# Mutating a nanobody against a four helix bundle protein

The target is a four helix bundle protein from Acidobacteriota.

Target sequence: MAAPELLERTHVFALAVLRFCRRLPHSPEAREAAAQLRRAANSVRSNYRAARRGRSRAEFQAKLGIVFEEADECAGWLEYLRDGNIRHDPALVEEARALARIFAKAVKTTRANTIRLRNLPSS

Starting nanobody, numbered sequentially along the chain: QVQLQESGGGLVQAGGSLRLSCAASGRLFIVRAMGWFRQAPGKEREFVAAVNTDSGKTYNADSVKGRFTISRDNAKNTVSLQMNSLKPEDTAVYYCAATRVFSVDDEDYDYWGQGTQVTVSS

Predicted starting complex, target first:
């Protein structure tokens, strides 16, 4: 998936999470989950934007790692809300998991590129 | 950007079947899911079914599970809703919708058709 499309995808994902959280009940457990889920989803959006603006390979790699972890956390909170019988959006769970897989692959690819560059002969 | 046009609505007796179609055109590469929503008089719009345009995975509302099947024909850019075992409570205006994020929440859908009336008589 091209980088501009992924910027859009992470943005609209964060907005969808925001809307999902607005529909949650106001019980203490739902409020806590909503706060964590909103933080994680916004972190996916903001850290991916930051990764695209990074000036070094190391910064890019670090930001992608954070994006992966936060996307995975989004999936975890959505599953928690499902399994706790609070609210379930099966499509949004699938999207969070898809983003986590995308960024897991991106982290792996970036790590492989770093190893190759370290092993290149100096001229 | 994305234009949607429904067809196939009409009047049908309870127990009958009907197939709705939605033709999509425009910037389709931004669409992550397409789905069907419905609104009966005096009721809020509700989710019926959706399909992920990448994976092909589908979700149905519990109220139509086992009776309605959403399918997608990528070659023709159409999404269909096969409605079987129709009941009077299925009477509603049915809307095709498309979104940039896979969701079952109508607020996440950016593009909407005009709607097609489905009436199920007893």
């Amino acid at each position: 998936m091209a980088a501009p499309e992924l910027l859009e995808r992470t943005h609209v994902f964060a907005l969808a999470v925001l809307r999902f959280c607005r529909r949650l009940p106001h019980s203490p457990e739902a409020r806590e989950a909503a706060a964590q889920l909103r933080r994680a989803a916004n972190s996916v959006r903001s850290n991916y934007r930051a990764a695209r603006r990074g000036r070094s390979r190391a910064e890019f790699q670090a930001k992608l790692g954070i994006v992966f972890e936060e996307a995975d956390e989004c999936a975890g909170w959505l599953e928690y809300l499902r399994d706790g019988n609070i609210r379930h959006d099966p499509a949004l769970v699938e999207e969070a998991r898809a983003l986590a897989r995308i960024f897991a692959k991106a982290v792996k690819t970036t790590r492989a590129n770093t190893i190759r560059l370290r092993n290149l002969p100096s001229s | 950007q994305v234009q949607l046009q429904e067809s196939g609505g009409g009047l049908v007796q309870a127990g009958g079947s009907l197939r709705l179609s939605c033709a999509a055109s425009g910037r389709l590469f931004i669409v992550r899911a397409m789905g069907w929503f419905r609104q009966a008089p005096g009721k809020e719009r509700e989710f019926v079914a959706a399909v992920n345009t990448d994976s092909g995975k589908t979700y149905n509302a519990d109220s139509v599970k086992g009776r309605f099947t959403i399918s997608r024909d990528n070659a023709k850019n159409t999404v269909s809703l096969q409605m079987n075992s129709l009941k009077p409570e299925d009477t509603a205006v049915y809307y095709c919708a498309a979104t940039r994020v896979f969701s079952v929440d109508d607020e996440d859908y950016d593009y909407w058709g005009q709607g097609t009336q489905v009436t199920v008589s007893s």

All structures and mutation effects described here come from computation, not from laboratory measurement.

## 1. What does D108W do in CDR3?

The nanobody's D108 rests against target A16 and forms a salt bridge with R19, though it also lies near the negative D89. With tryptophan, predicted affinity falls far below that of the starting design, our first reference. No reliable binding pose emerges, perhaps because the large ring fits poorly and cannot replace the pairing with R19.

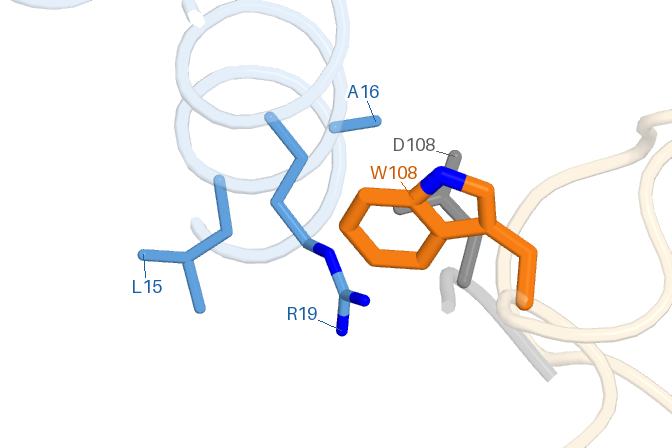
D108W beside target L15, A16 and R19, with the old side chain gray, the new one orange and target residues blue. Only one of the repeated predictions is pictured each time, with dashes for its possible hydrogen bonds; the text follows the consensus of the predictions, so the two can differ.

## 2. How does R32N affect CDR1?

R32 lies against the target's R9, although both are positive. Asparagine is predicted to impair binding severely. The variant cannot be placed with confidence, so it is unclear why removing an apparent repulsion costs so much.

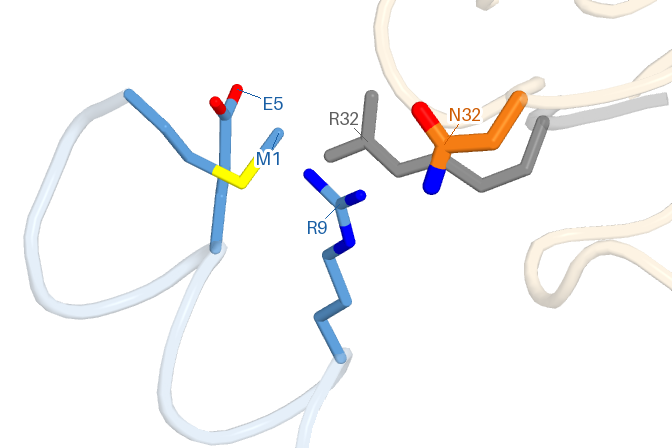
R32N near target M1, E5 and R9.

## 3. What happens with R32V and S103N together?

This variant changes R32, next to target R9, and CDR3's S103, which hydrogen bonds to target D89. The pair is predicted to be strongly deleterious. There is no dependable structure to inspect, and either mutation could be responsible.

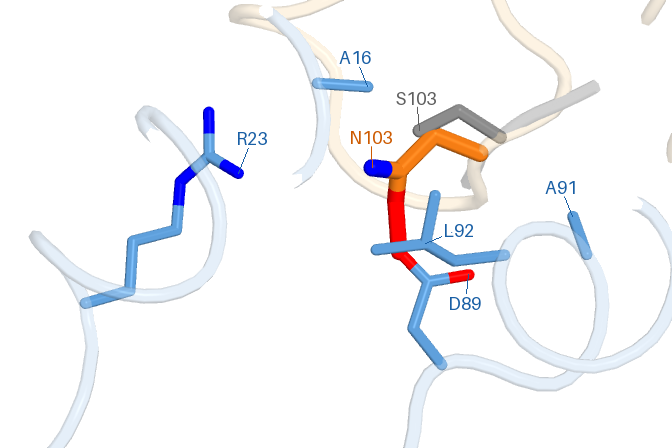
S103N among target A16, R23, D89, A91 and L92.

## 4. What does I30R change?

I30 in CDR1 makes no lasting contact with the target. With arginine there, predicted affinity rises, and this variant becomes the reference. R30 forms a salt bridge with target E8, suggesting that the long, positive side chain reaches a partner that isoleucine could not use.

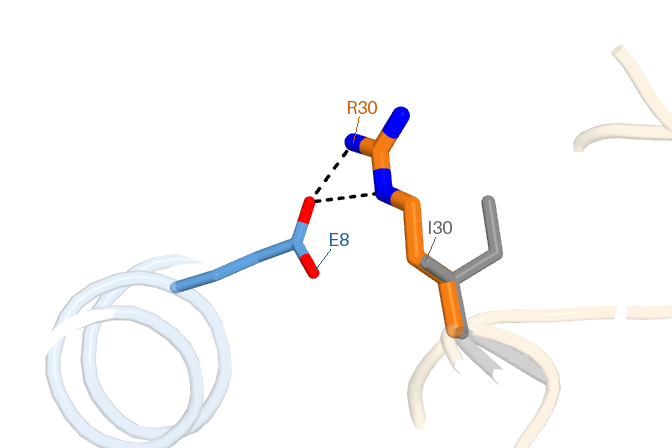
I30R and target E8.

## 5. How does R100T fare?

R100 in CDR3 also pairs with target E8, and it leans on V12. The modelled interface deteriorates sharply with threonine. No convincing pose remains, probably because a short, neutral residue supplies neither the charge for E8 nor the long stem that covers V12.

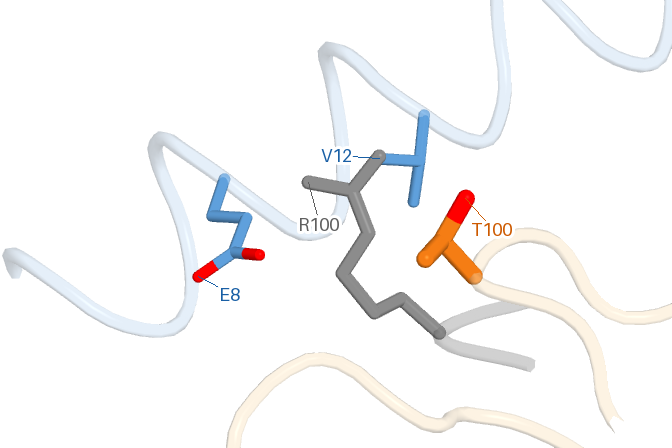
R100T with target E8 and V12.

## 6. What follows from R32P and D105G?

In the reference, R32 touches target M1 and R9, while CDR3's D105 makes a salt bridge with target R23. Predicted affinity falls steeply, and the binding arrangement becomes uncertain. Proline may distort CDR1 and glycine gives up a charge pair, but their effects cannot be separated.

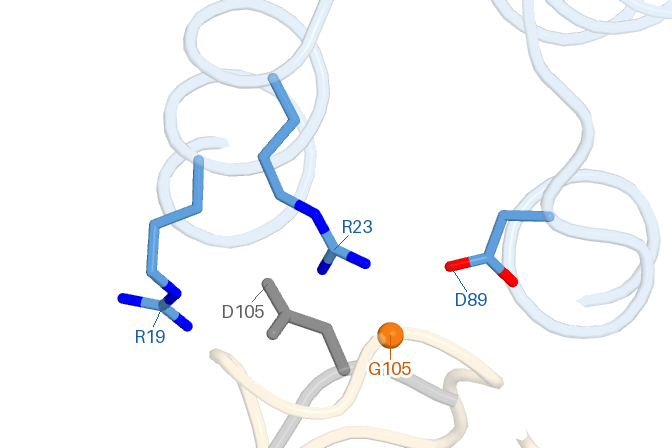
D105G near target R19, R23 and D89.

## 7. What do Y59F and D108G do together?

Y59 in CDR2 sits against target P90 and A91, and D108 meets target A16 and R19. This combination is predicted to impair binding greatly. F59 keeps the ring's contacts and adds E94, whereas G108 only grazes R19. The lost salt bridge is the likelier cause, though neither mutation is tested alone.

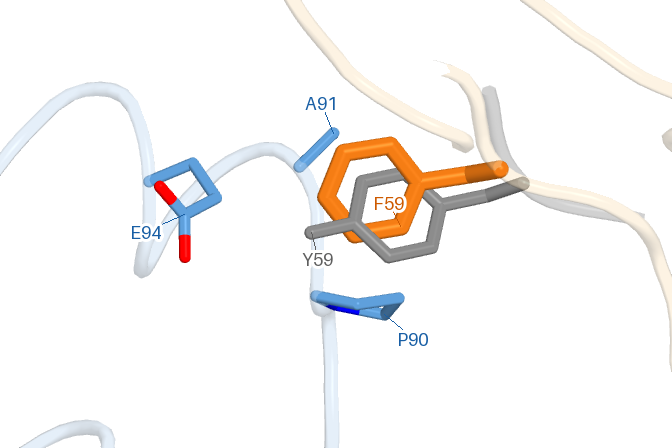
Y59F beside target P90, A91 and E94.

## 8. What is the effect of D105Y?

An aromatic ring replaces the aspartate paired with target R23. The mutation is predicted to be deleterious. Y105 touches R23 and D89 but makes no salt bridge, and the nanobody's V104 and D108 lose contact with target D89 and A16, respectively. The ring's new contacts apparently do not repay those losses.

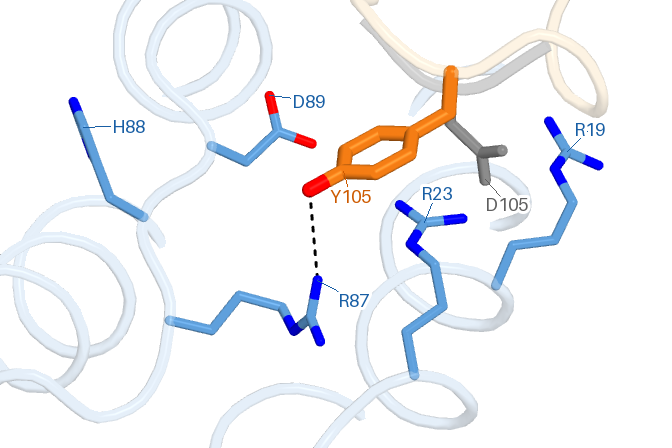
D105Y among target R19, R23, R87, H88 and D89.

## 9. How do R100S and D108G combine?

R100 and D108 form salt bridges with target E8 and R19 and cover V12 and A16. With both shortened, the modelled interface deteriorates drastically. The nanobody has no well-defined placement, plausibly because it loses charge pairing and close packing along the same helix.

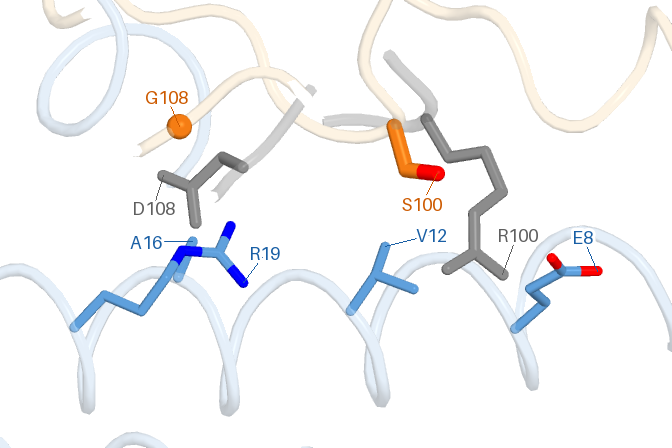
R100S and D108G with target E8, V12, A16 and R19.

## 10. What does S103N do alone?

In the current reference, S103 only brushes target D89 and A91. Asparagine is predicted to be highly deleterious. Yet N103 hydrogen bonds to D89, and the nanobody's R30 gains close contact with target E8. These contacts do not explain the loss, and they show that a new hydrogen bond guarantees little.

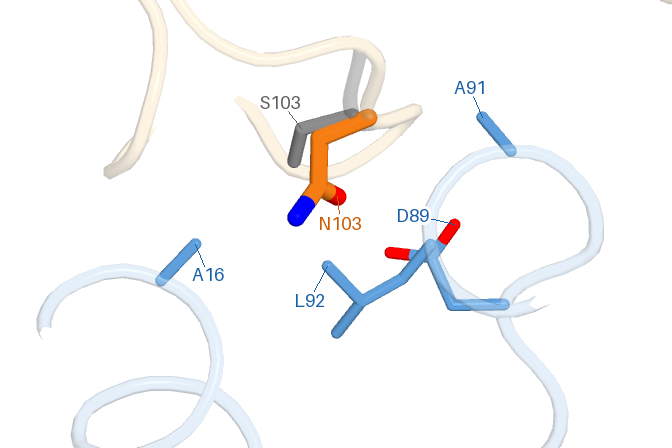
S103N near target A16, D89, A91 and L92.

## 11. What happens with R100M?

Methionine puts a long, uncharged chain where arginine meets target E8 and V12. Predicted affinity falls a long way, and no trustworthy pose is found. Taken with the threonine result, this suggests that length alone is insufficient and that arginine's charged tip matters.

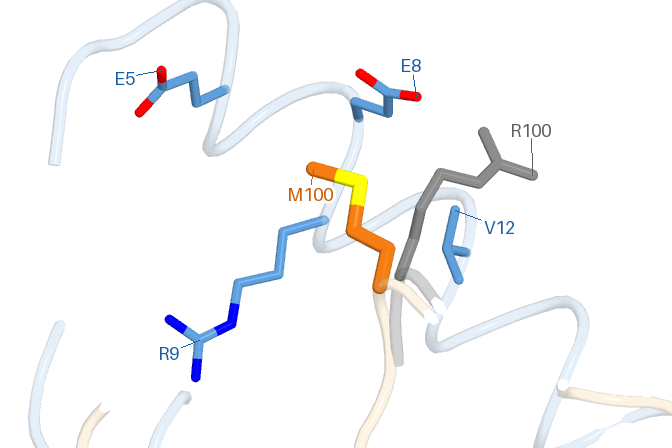
R100M beside target E5, E8, R9 and V12.

## 12. How do Y59G and D105G fare?

Glycines replace the ring lying on target P90 and A91 and the aspartate paired with target R23. Together they are predicted to impair binding severely. The complex is too uncertain to interpret, though missing side chains and looser loops could both contribute.

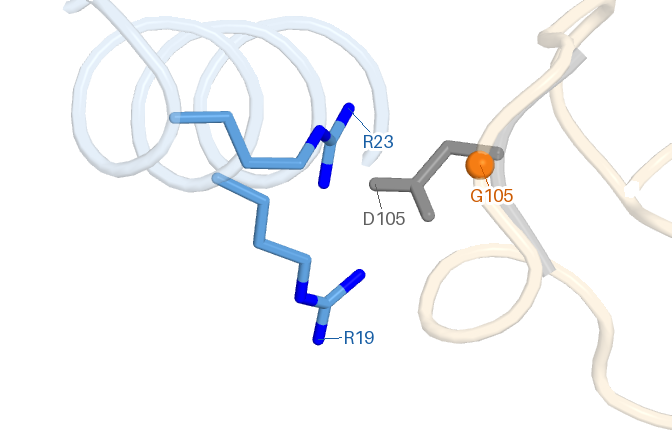
D105G with target R19 and R23.

## 13. What comes of R32Q and F102Y?

R32 contacts target M1 and R9, and F102 in CDR3 lies against target A91 and E94. The modelled interface deteriorates greatly. Q32 keeps R9 but loses M1, while Y102 retains both partners. Such modest changes do not account for the drop, although the earlier R32N result casts suspicion on position 32.

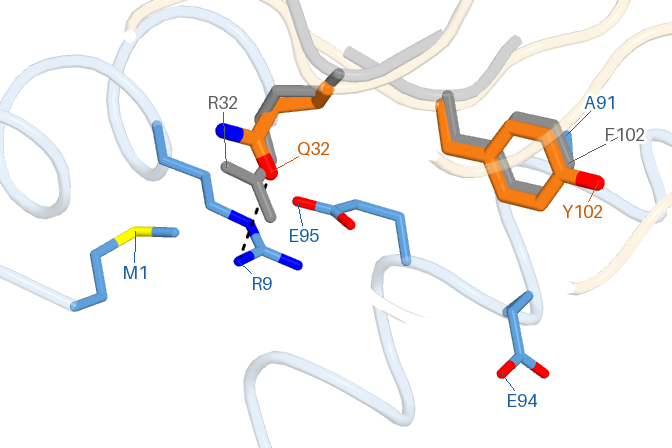
F102Y and R32Q with target M1, R9, A91, E94 and E95.

## 14. What do S103T and D105N change?

S103 is scarcely in contact with target D89 and A91, and D105 has its salt bridge to target R23. Predicted affinity rises sharply, making this variant the new reference.

T103 hydrogen bonds to D89, and N105 to R23. The nanobody's backbone also gains hydrogen bonds, from F102 to the backbone of target L92 and from V104 to D89, although K57 in CDR2 loses touch with target E94. Threonine's branched side chain may steady CDR3 in a shape that suits these bonds, but neither mutation can be credited alone.

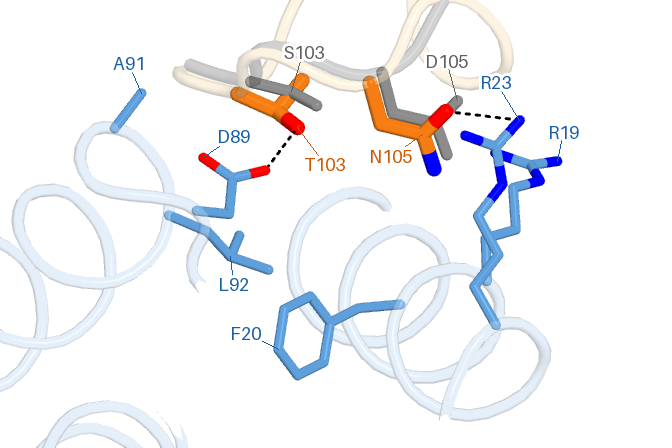
D105N and S103T among target R19, F20, R23, D89, A91 and L92.

## 15. What is the effect of F102N and V104I?

F102 rests on target A91 and E94, and V104 on target D89 and P90. The pair is predicted to be beneficial and is carried into the reference.

N102 hydrogen bonds to the A91 backbone, touches A91 and E95, and preserves the backbone bond to L92. I104 keeps valine's contacts. Elsewhere, the nanobody's K57 regains E94, while R30 fits less closely against target E8. A small polar group may suit this exposed backbone better than a ring, though isoleucine's extra bulk could also help.

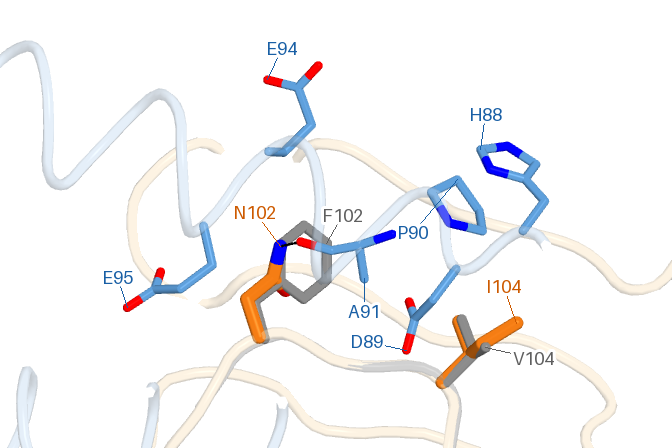
F102N and V104I beside target H88, D89, P90, A91, E94 and E95.

## 16. How do F29S and D108N combine?

F29 in CDR1 just skims target E5, while D108 contacts target A16 and R19. The combination is predicted to be neutral, so the reference stays. S29 has no persistent partner, and N108 remains against A16 while hydrogen bonding to R19. A similarly sized polar residue seems able to stand in for aspartate, unless the two mutations offset each other.

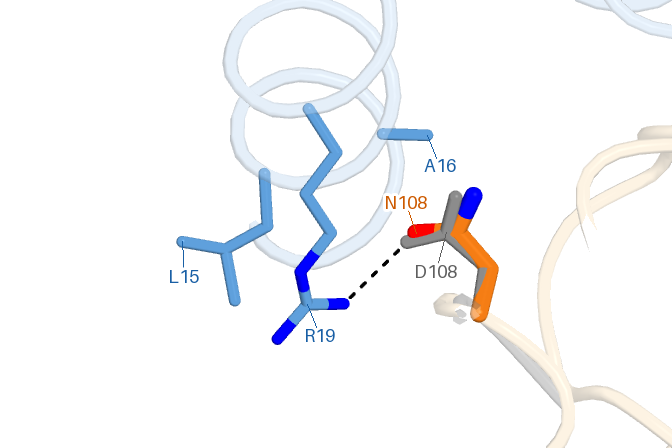
D108N near target L15, A16 and R19.

## The resulting design and what this target wants

Variant 15 is the best overall. It carries I30R, F102N, S103T, V104I and D105N, and its predicted affinity is far above that of the start.

Final sequence: QVQLQESGGGLVQAGGSLRLSCAASGRLFRVRAMGWFRQAPGKEREFVAAVNTDSGKTYNADSVKGRFTISRDNAKNTVSLQMNSLKPEDTAVYYCAATRVNTINDEDYDYWGQGTQVTVSS

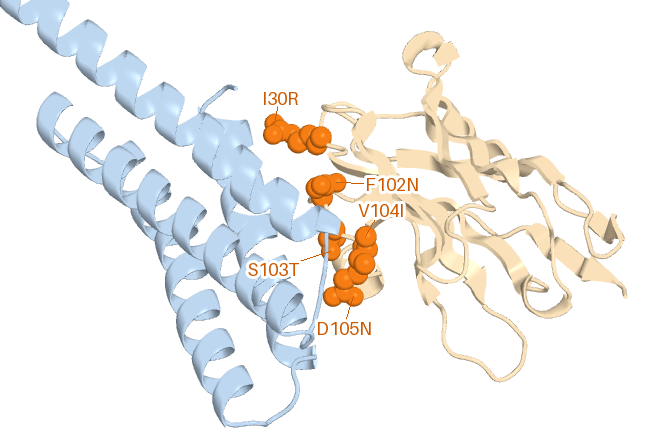
The final complex, with the target pale blue, the nanobody pale orange and side chains that differ from the start as orange spheres.

The predictions favor matching the charges along the target's first helix. Nanobody arginines at 30 and 100 pair with target E8, and the acidic D106 and E107 pair with target R23. Position 108 suits aspartate, or possibly asparagine, facing target R19. Between these sites, the nanobody's hydrophobic V101 covers target V12 and A16.

Around target D89 to E95, they favor hydrogen bonding from CDR3, including its backbone, with asparagine at 102, threonine at 103 and a branched hydrophobic residue at 104. An aromatic ring at nanobody position 59 covers target P90 and A91. Position 105 need not be charged, at least alongside T103, and it has no steady contact in the final model.

The predictions argue against uncharged residues at 100, asparagine at 103, and large rings at 105 or 108. Glycine at 59, 105 or 108 also looks risky, though it appears only in paired mutations. Finally, they favor keeping R32 despite its positive neighbor on the target, since every variant that replaces it has much lower predicted affinity.